# Substitutions in a minibinder against ribosomal protein uL24

Target, bacterial large ribosomal subunit protein uL24: MAARIRKGDRVVVIAGASKGREGEVLRVLPAENKAVVSGVAVAKRHTKARGMGEQGGIIQKEMPVHLSNIALIDPETKKPTRVGFRVLEDGRKVRVARKSDSVIDG

Starting minibinder, 66 residues: SEEERNGALADAAIAEGDRIVGDNEDAQEEVYDAAIEAEMAVDTVRELRREYRRIIREFRRRYGNQ

Structure prediction before any mutation:
Amino acid sequence: MAARIRKGDRVVVIAGASKGREGEVLRVLPAENKAVVSGVAVAKRHTKARGMGEQGGIIQKEMPVHLSNIALIDPETKKPTRVGFRVLEDGRKVRVARKSDSVIDG
Amino acid sequence: SEEERNGALADAAIAEGDRIVGDNEDAQEEVYDAAIEAEMAVDTVRELRREYRRIIREFRRRYGNQ
């Protein structure tokens, strides 16, 4: 589970409020089965200027999304793909996009 | 919670489709693509279940025993 999606992967949200959005994985929260994805599930809060020198504005923070709600984008086909694994000749195990058999290695 | 439920529905549909098509990797990828497309196209659990039932019936027709 934890090795399937990694920091730096390009993913698309397939379910939930952010469905259809794409972004780069900023970090993975393995204990919660969630990831934070750049530009995905952004909580916006309009802060009010109250005379303390603080300007009113929007505070933005990406909220974690469940790993089952995202899919890795195959860099070759640009479509969502399942992650497979291949053992190289030297014994290293690498991730591959199942659809194209392309090595994902990031 | 709704987000988590939708993800679980996709996982279940993909597992059923994979069972139908067996070890045919190309067919397994077709199942995955169809499930993802359905998830992206509809917004309610009821519509999603309807789409998955249609998809599974099509794969059963194409890949089931003659």

The target site combined nonpolar residues (I14, A15, P80), a polar patch (H66, S68, N69) and basic side chains (K19, R82, R98, K99). The binder's first helix lay by the polar patch and reached target R82. Its second helix covered the nonpolar residues and, with the following loop, formed salt bridges to the basic ones.

All structures and binding effects described here were computed rather than measured. Each mutant was made from, and compared with, the working design, meaning the highest-ranked sequence up to that point.

## D11->H

With D11->H in the first helix, the binder ranked higher. The aspartate had only grazed target S68, whereas histidine rested against it and hydrogen-bonded to its backbone. The longer reach of the ring, which can both pack and donate a hydrogen bond, probably suited this polar patch. The substitution was carried forward.

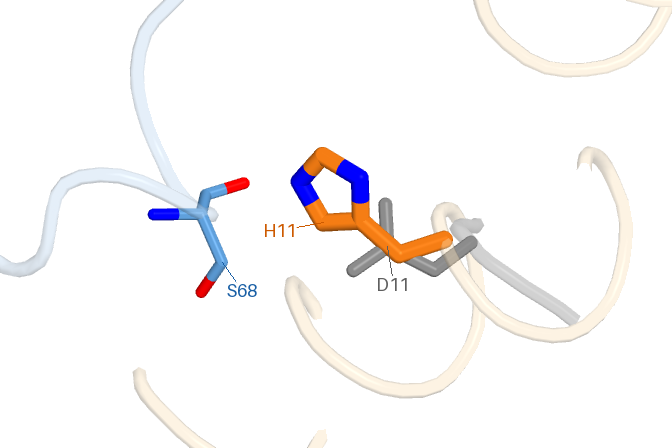
Binder D11->H beside target S68, with the old side chain in gray, the new one in orange and the target in blue. Dashes in these pictures mark polar contacts in a single prediction; the text follows the consensus of the predictions, so the two can differ.

## A8->L and E39->I

The mutant carrying A8->L and E39->I was predicted to bind much more tightly. In the first helix, leucine packed against target S68, which alanine had scarcely reached. In the second, isoleucine kept the glutamate's contacts with target I14, A15 and K19, and binder M40 gained a backbone hydrogen bond to that lysine. Better nonpolar packing at either position may have contributed. Both substitutions entered the working design.

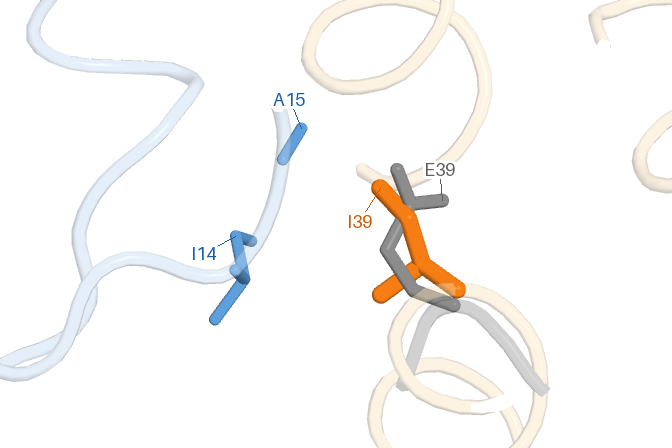
Binder E39->I with target I14 and A15.

## Y32->F and M40->D

Together, Y32->F and M40->D in the second helix ranked far lower. Phenylalanine still lay against target P80, T81 and R82 but lacked the tyrosine's hydrogen bond to the T81 backbone. Aspartate kept a backbone hydrogen bond to target K19 while giving up the methionine's packing against target I14 and K19. Either loss could have mattered, and the pair was not retained.

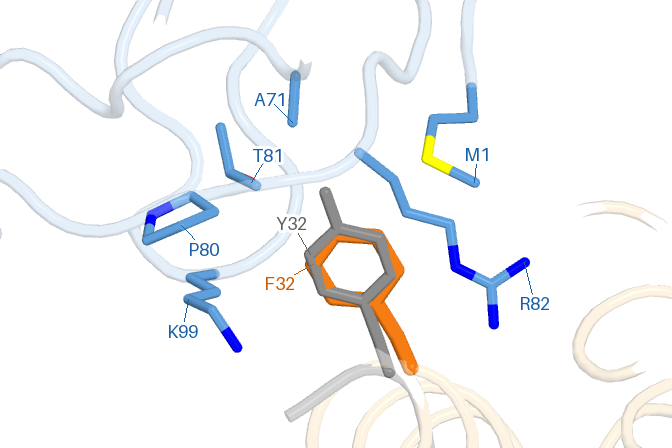
Binder Y32->F among target residues including P80, T81 and R82.

## E3->N and Y32->V

Combining E3->N with Y32->V was predicted to weaken binding greatly. Near the binder's N terminus, asparagine still touched target G16 but lost the hydrogen bonds to target A17 and N69. Valine only brushed target P80 and R82, which the tyrosine ring had covered. Both side chains may have been too short, and new contacts from binder E29 to target T81 and K99 did not compensate.

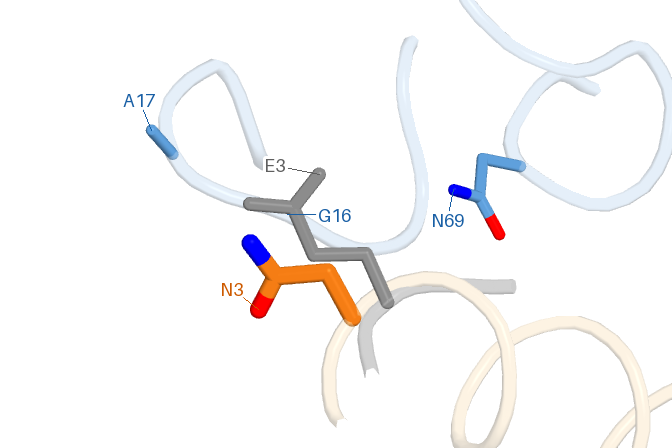
Binder E3->N near target G16, A17 and N69.

## I39->D

The single substitution I39->D was expected to give a much weaker binder. Aspartate maintained contact with target I14 and K19 but not A15. Binder L8 also left target S68, and binder M40 lost its hydrogen bond to target K19. A short, charged side chain appeared poorly suited to the nonpolar surface facing position 39.

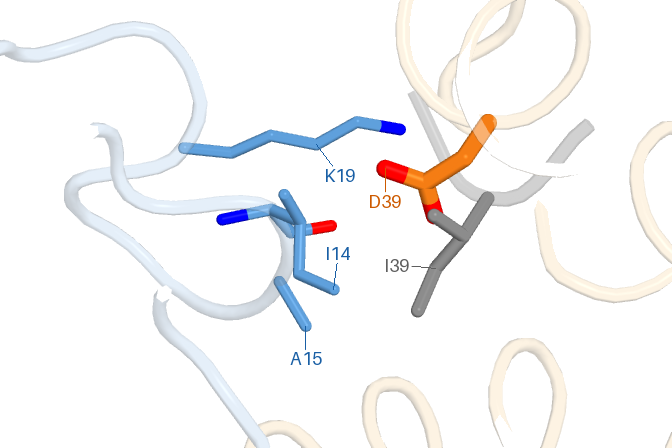
Binder I39->D with target I14, A15 and K19.

## I14->E and Y32->H

The binder with I14->E and Y32->H ranked far lower. Its own I14, in the first helix, had packed against target R82, and glutamate hardly touched that arginine despite the complementary charge. Histidine stayed against target T81 and R82 but lost target P80 and the T81 backbone hydrogen bond. Reduced packing around the arginine was a plausible shared cause.

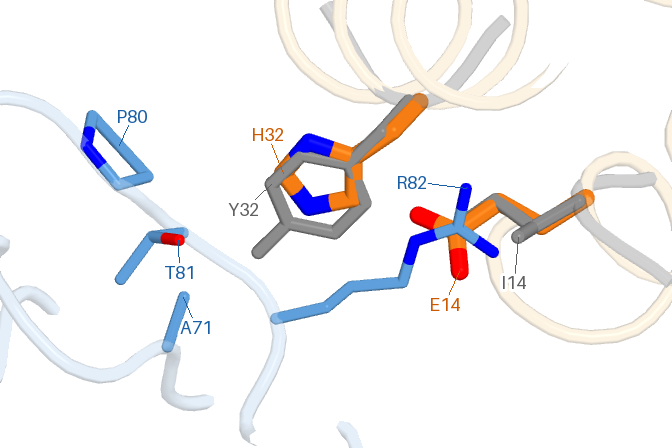
Binder Y32->H and I14->E with target A71, P80, T81 and R82.

## E4->D and Y32->I

The E4->D and Y32->I mutant was predicted to bind much more weakly. Binder E4 had rested on target H66, and binder Y32 had spanned target P80 to R82. The mutant could not be placed reliably on the target, so its new contacts were unknown.

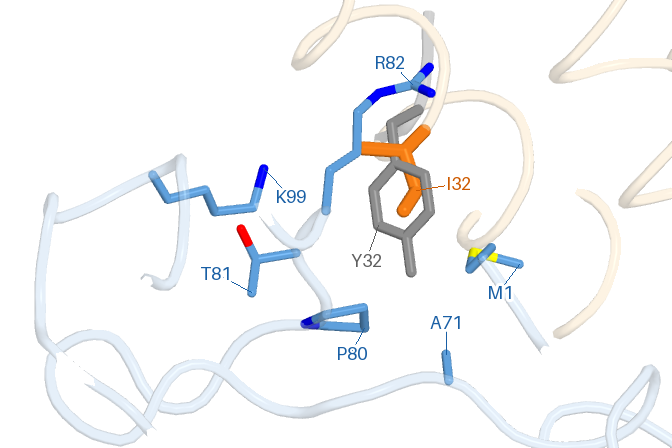
Binder Y32->I with target residues including P80, T81 and R82.

## Y32->F

On its own, Y32->F ranked about the same as the working design, which kept tyrosine. The ring preserved packing against target P80, T81 and R82, suggesting that the hydroxyl's hydrogen bond was dispensable. This pointed to M40->D as the main liability in the earlier mutant containing both substitutions.

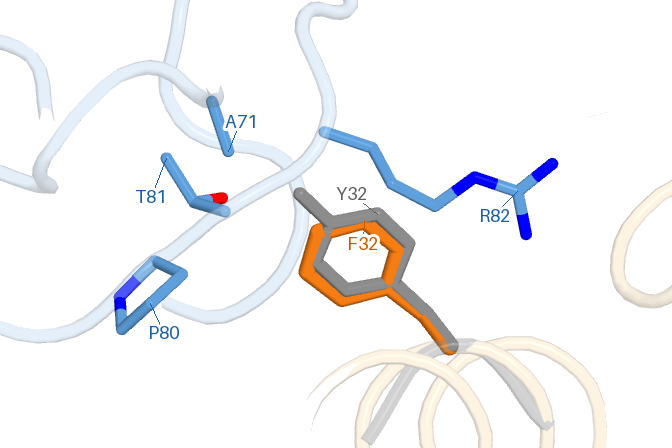
Binder Y32->F with target A71, P80, T81 and R82.

## G7->T and I39->L

Pairing G7->T with I39->L was predicted to weaken binding. Threonine, like glycine, made only marginal contact with target A15, S68 and N69, but binder E4, L8 and H11 lost their packing on the polar patch. Leucine retained target I14 and K19 and lost A15. Added bulk may have shifted the first helix, or leucine's branching may have fitted less well.

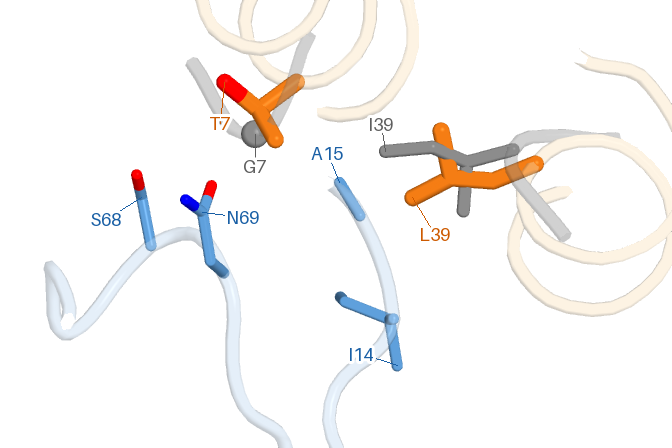
Binder I39->L and G7->T with target I14, A15, S68 and N69.

## Y32->I and I39->W

The mutant with Y32->I and I39->W ranked far lower. No dependable binding arrangement emerged. Removing the ring over target P80 to R82, or crowding target I14 and A15 with tryptophan, could have been responsible, but there were no reliable contacts to test either idea.

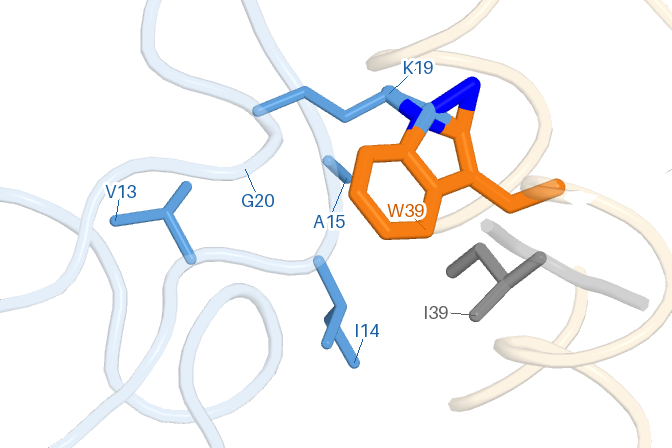
Binder I39->W among target residues including I14, A15 and K19.

## G7->S and I39->E

G7->S with I39->E was expected to make a much weaker binder. Serine added hydrogen bonds to target S68 and N69, and glutamate kept the isoleucine's contacts. However, binder E4 and L8 lost their packing, and binder Y32 lost its hydrogen bond to target T81. Returning a charge to the surface of target I14 and A15 may have been costly, consistent with I39->D, although serine could also have contributed.

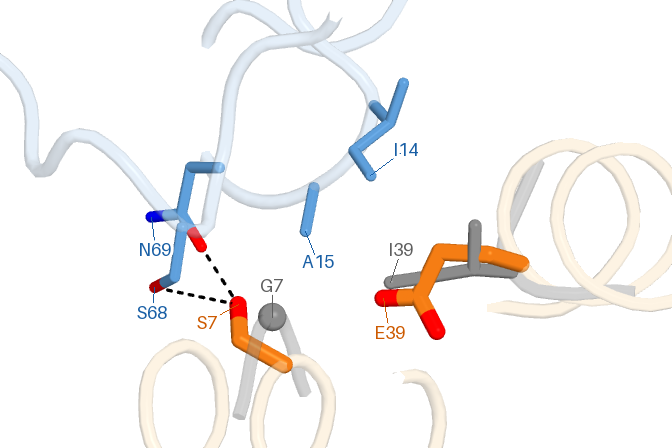
Binder I39->E and G7->S with target I14, A15, S68 and N69.

## L8->F and Y32->E

With L8->F and Y32->E, the design was predicted to bind far more weakly. Its position on the target was too uncertain to assign contacts. Replacing the ring over target P80 with a carboxylate was a plausible cause, but could not be separated from enlarging the side chain beside target S68.

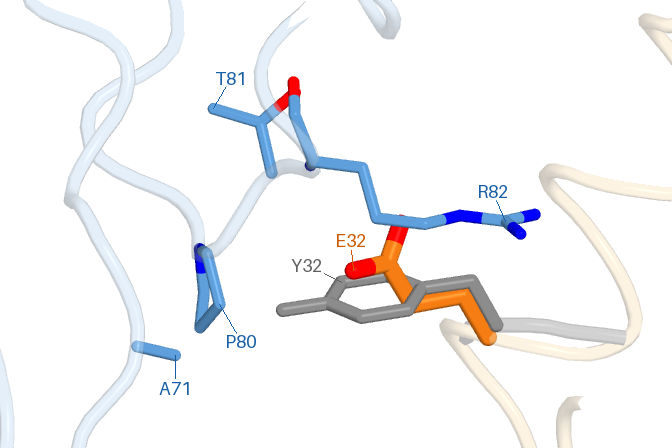
Binder Y32->E with target A71, P80, T81 and R82.

## E3->H and M40->N

The combination of E3->H and M40->N ranked far lower. Histidine touched target G16 without the glutamate's hydrogen bonds to target A17 and N69. Asparagine scarcely reached target I14 and K19, where methionine had packed, and binder I36 and I39 also lost packing. As with M40->D, a short polar residue seemed a poor replacement, though position 3 may have shared the cost.

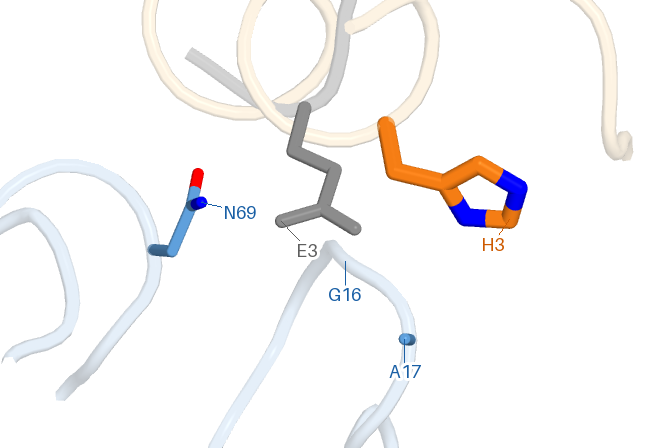
Binder E3->H near target G16, A17 and N69.

## D33->W and M40->D

Introducing D33->W and M40->D was predicted to weaken binding sharply. The substitutions removed the side chains that had formed a salt bridge to target K99 and packed against target I14 and K19. The complex could not be modelled with confidence, and since M40->D was already suspect, the effect of tryptophan remained unclear.

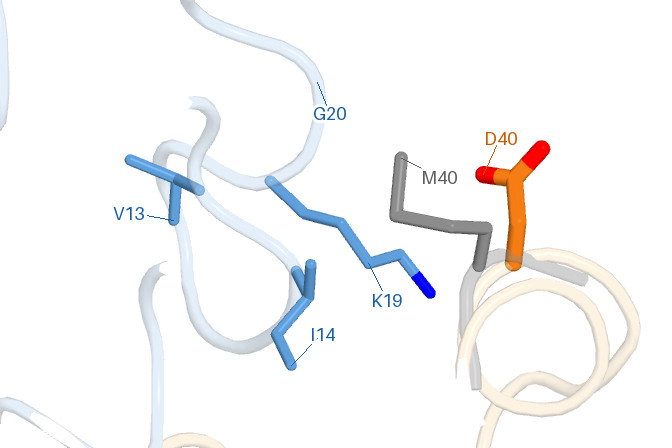
Binder M40->D, overlaid on the working design's pose, with target V13, I14, K19 and G20.

## E4->D and Q28->M

The E4->D and Q28->M mutant ranked higher. Position 4 exchanged packing against target H66 for a backbone hydrogen bond to target N69. In the second helix, methionine kept the glutamine's backbone hydrogen bond to target R82 but lost the bond to target R98. Binder E3 and I39 also lost packing on target G16 and A15, respectively, so the contacts did not readily explain the gain. Both substitutions were carried forward. The tolerance of D4 here suggested that Y32->I had been the liability in their earlier pairing.

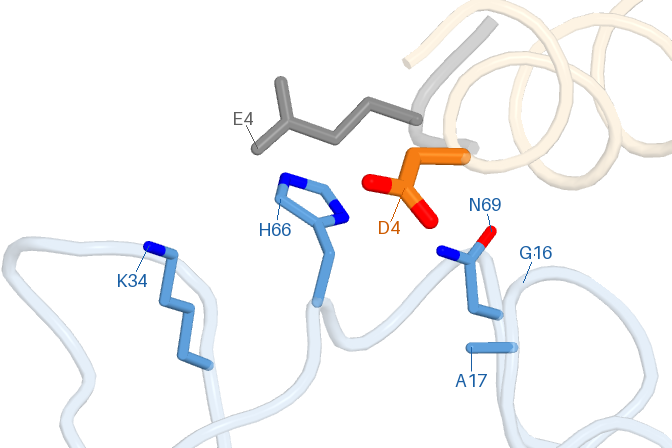
Binder E4->D with target residues including G16, H66 and N69.

## D4->N and G7->N

The design with D4->N and G7->N was expected to be a much weaker binder. In the working design, both positions had hydrogen-bonded through their backbones to target N69. The mutant had no trustworthy placement, so crowding at position 7 was only a possible explanation, though one consistent with the threonine and serine mutants.

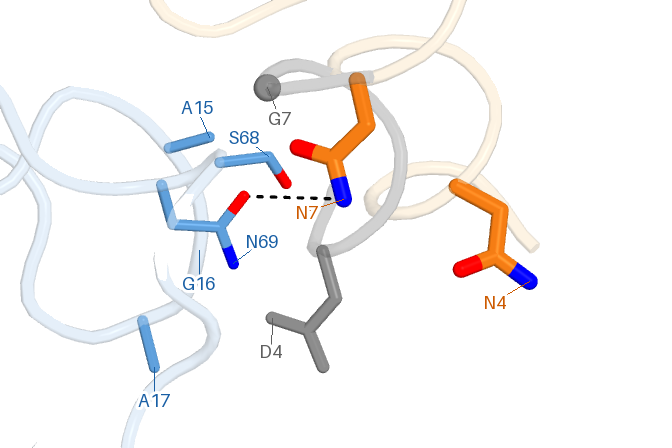
Binder G7->N and D4->N with target residues including A15, S68 and N69.

## E29->D and Y32->M

E29->D together with Y32->M ranked far lower. Binder E29 had by then only skimmed target R82, R98 and K99, whereas binder Y32 had remained well packed. Loss of the flat ring was therefore the likelier cause, but the modelled complex was too uncertain to confirm it.

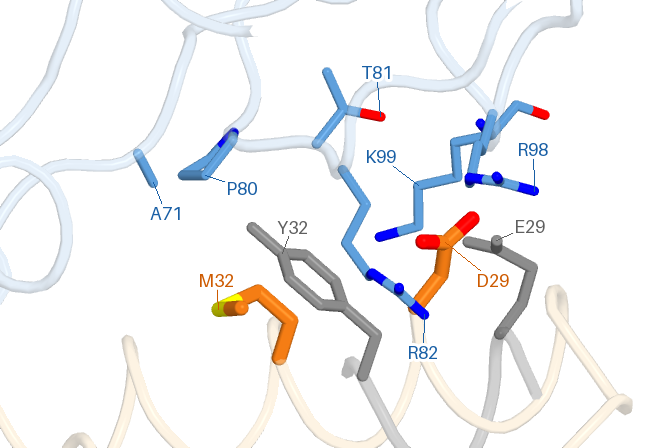
Binder Y32->M and E29->D with target residues including P80, R82, R98 and K99.

## D18->W and D43->Y

The D18->W and D43->Y mutant was predicted to bind more weakly. In the first helix, tryptophan replaced a salt bridge to target R82 with packing against target M1 and R82. In the loop, tyrosine lost the salt bridge to target K19 and made little contact. Binder E25 gained a bridge to target R82, but binder M28, Y32 and I36 lost contacts. Acidic partners appeared preferable at one or both substituted positions.

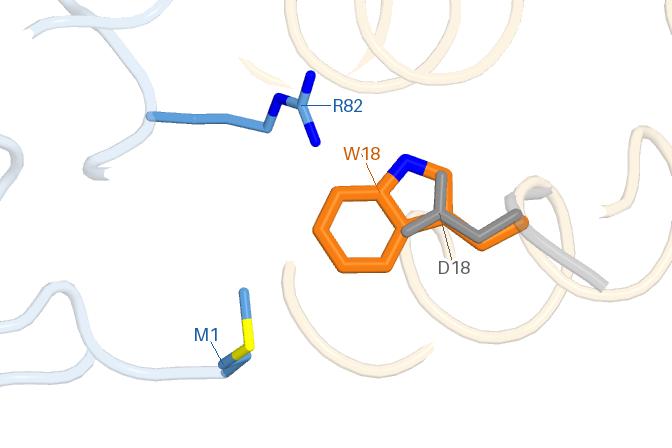
Binder D18->W with target M1 and R82.

## The final design and the target's preferences

The best design overall carried E4->D, A8->L, D11->H, Q28->M and E39->I. It ranked far higher than the starting design, and its interface was predicted with confidence.

Final sequence: SEEDRNGLLAHAAIAEGDRIVGDNEDAMEEVYDAAIEAIMAVDTVRELRREYRRIIREFRRRYGNQ

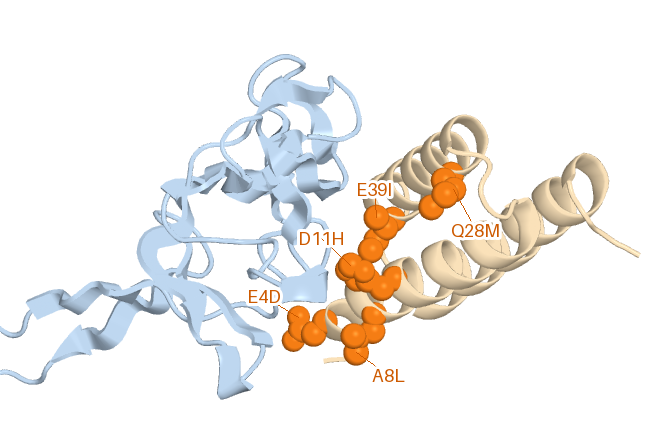
The whole final complex, with the target in pale blue, the binder in pale orange and side chains that differ from the start as orange spheres.

The predictions favored an interface built on nonpolar packing by the binder's second helix. Position 32 was best served by tyrosine or phenylalanine across target P80, T81 and R82. Binder I36, I39 and M40 gathered around target I14, while backbone groups at binder positions 39, 40 and 42 held target K19. Around this core, binder D18, D33 and D43 paired with target R82, K99 and K19, respectively, although none was varied alone.

On the first helix, the predictions favored histidine at position 11 and leucine at 8 against target S68, with glycine at 7 beside target N69. Leucine was supported only alongside binder I39, just as binder D4 and M28 were supported only as a pair.

The clearest feature to avoid was a short, charged side chain at binder position 39 or 40. Paired substitutions also argued against histidine or nonaromatic residues at 32, any side chain at 7, and exchanging the salt-bridging aspartates for bulky rings. Overall, the predictions favored preserving close nonpolar packing over keeping or adding any individual hydrogen bond.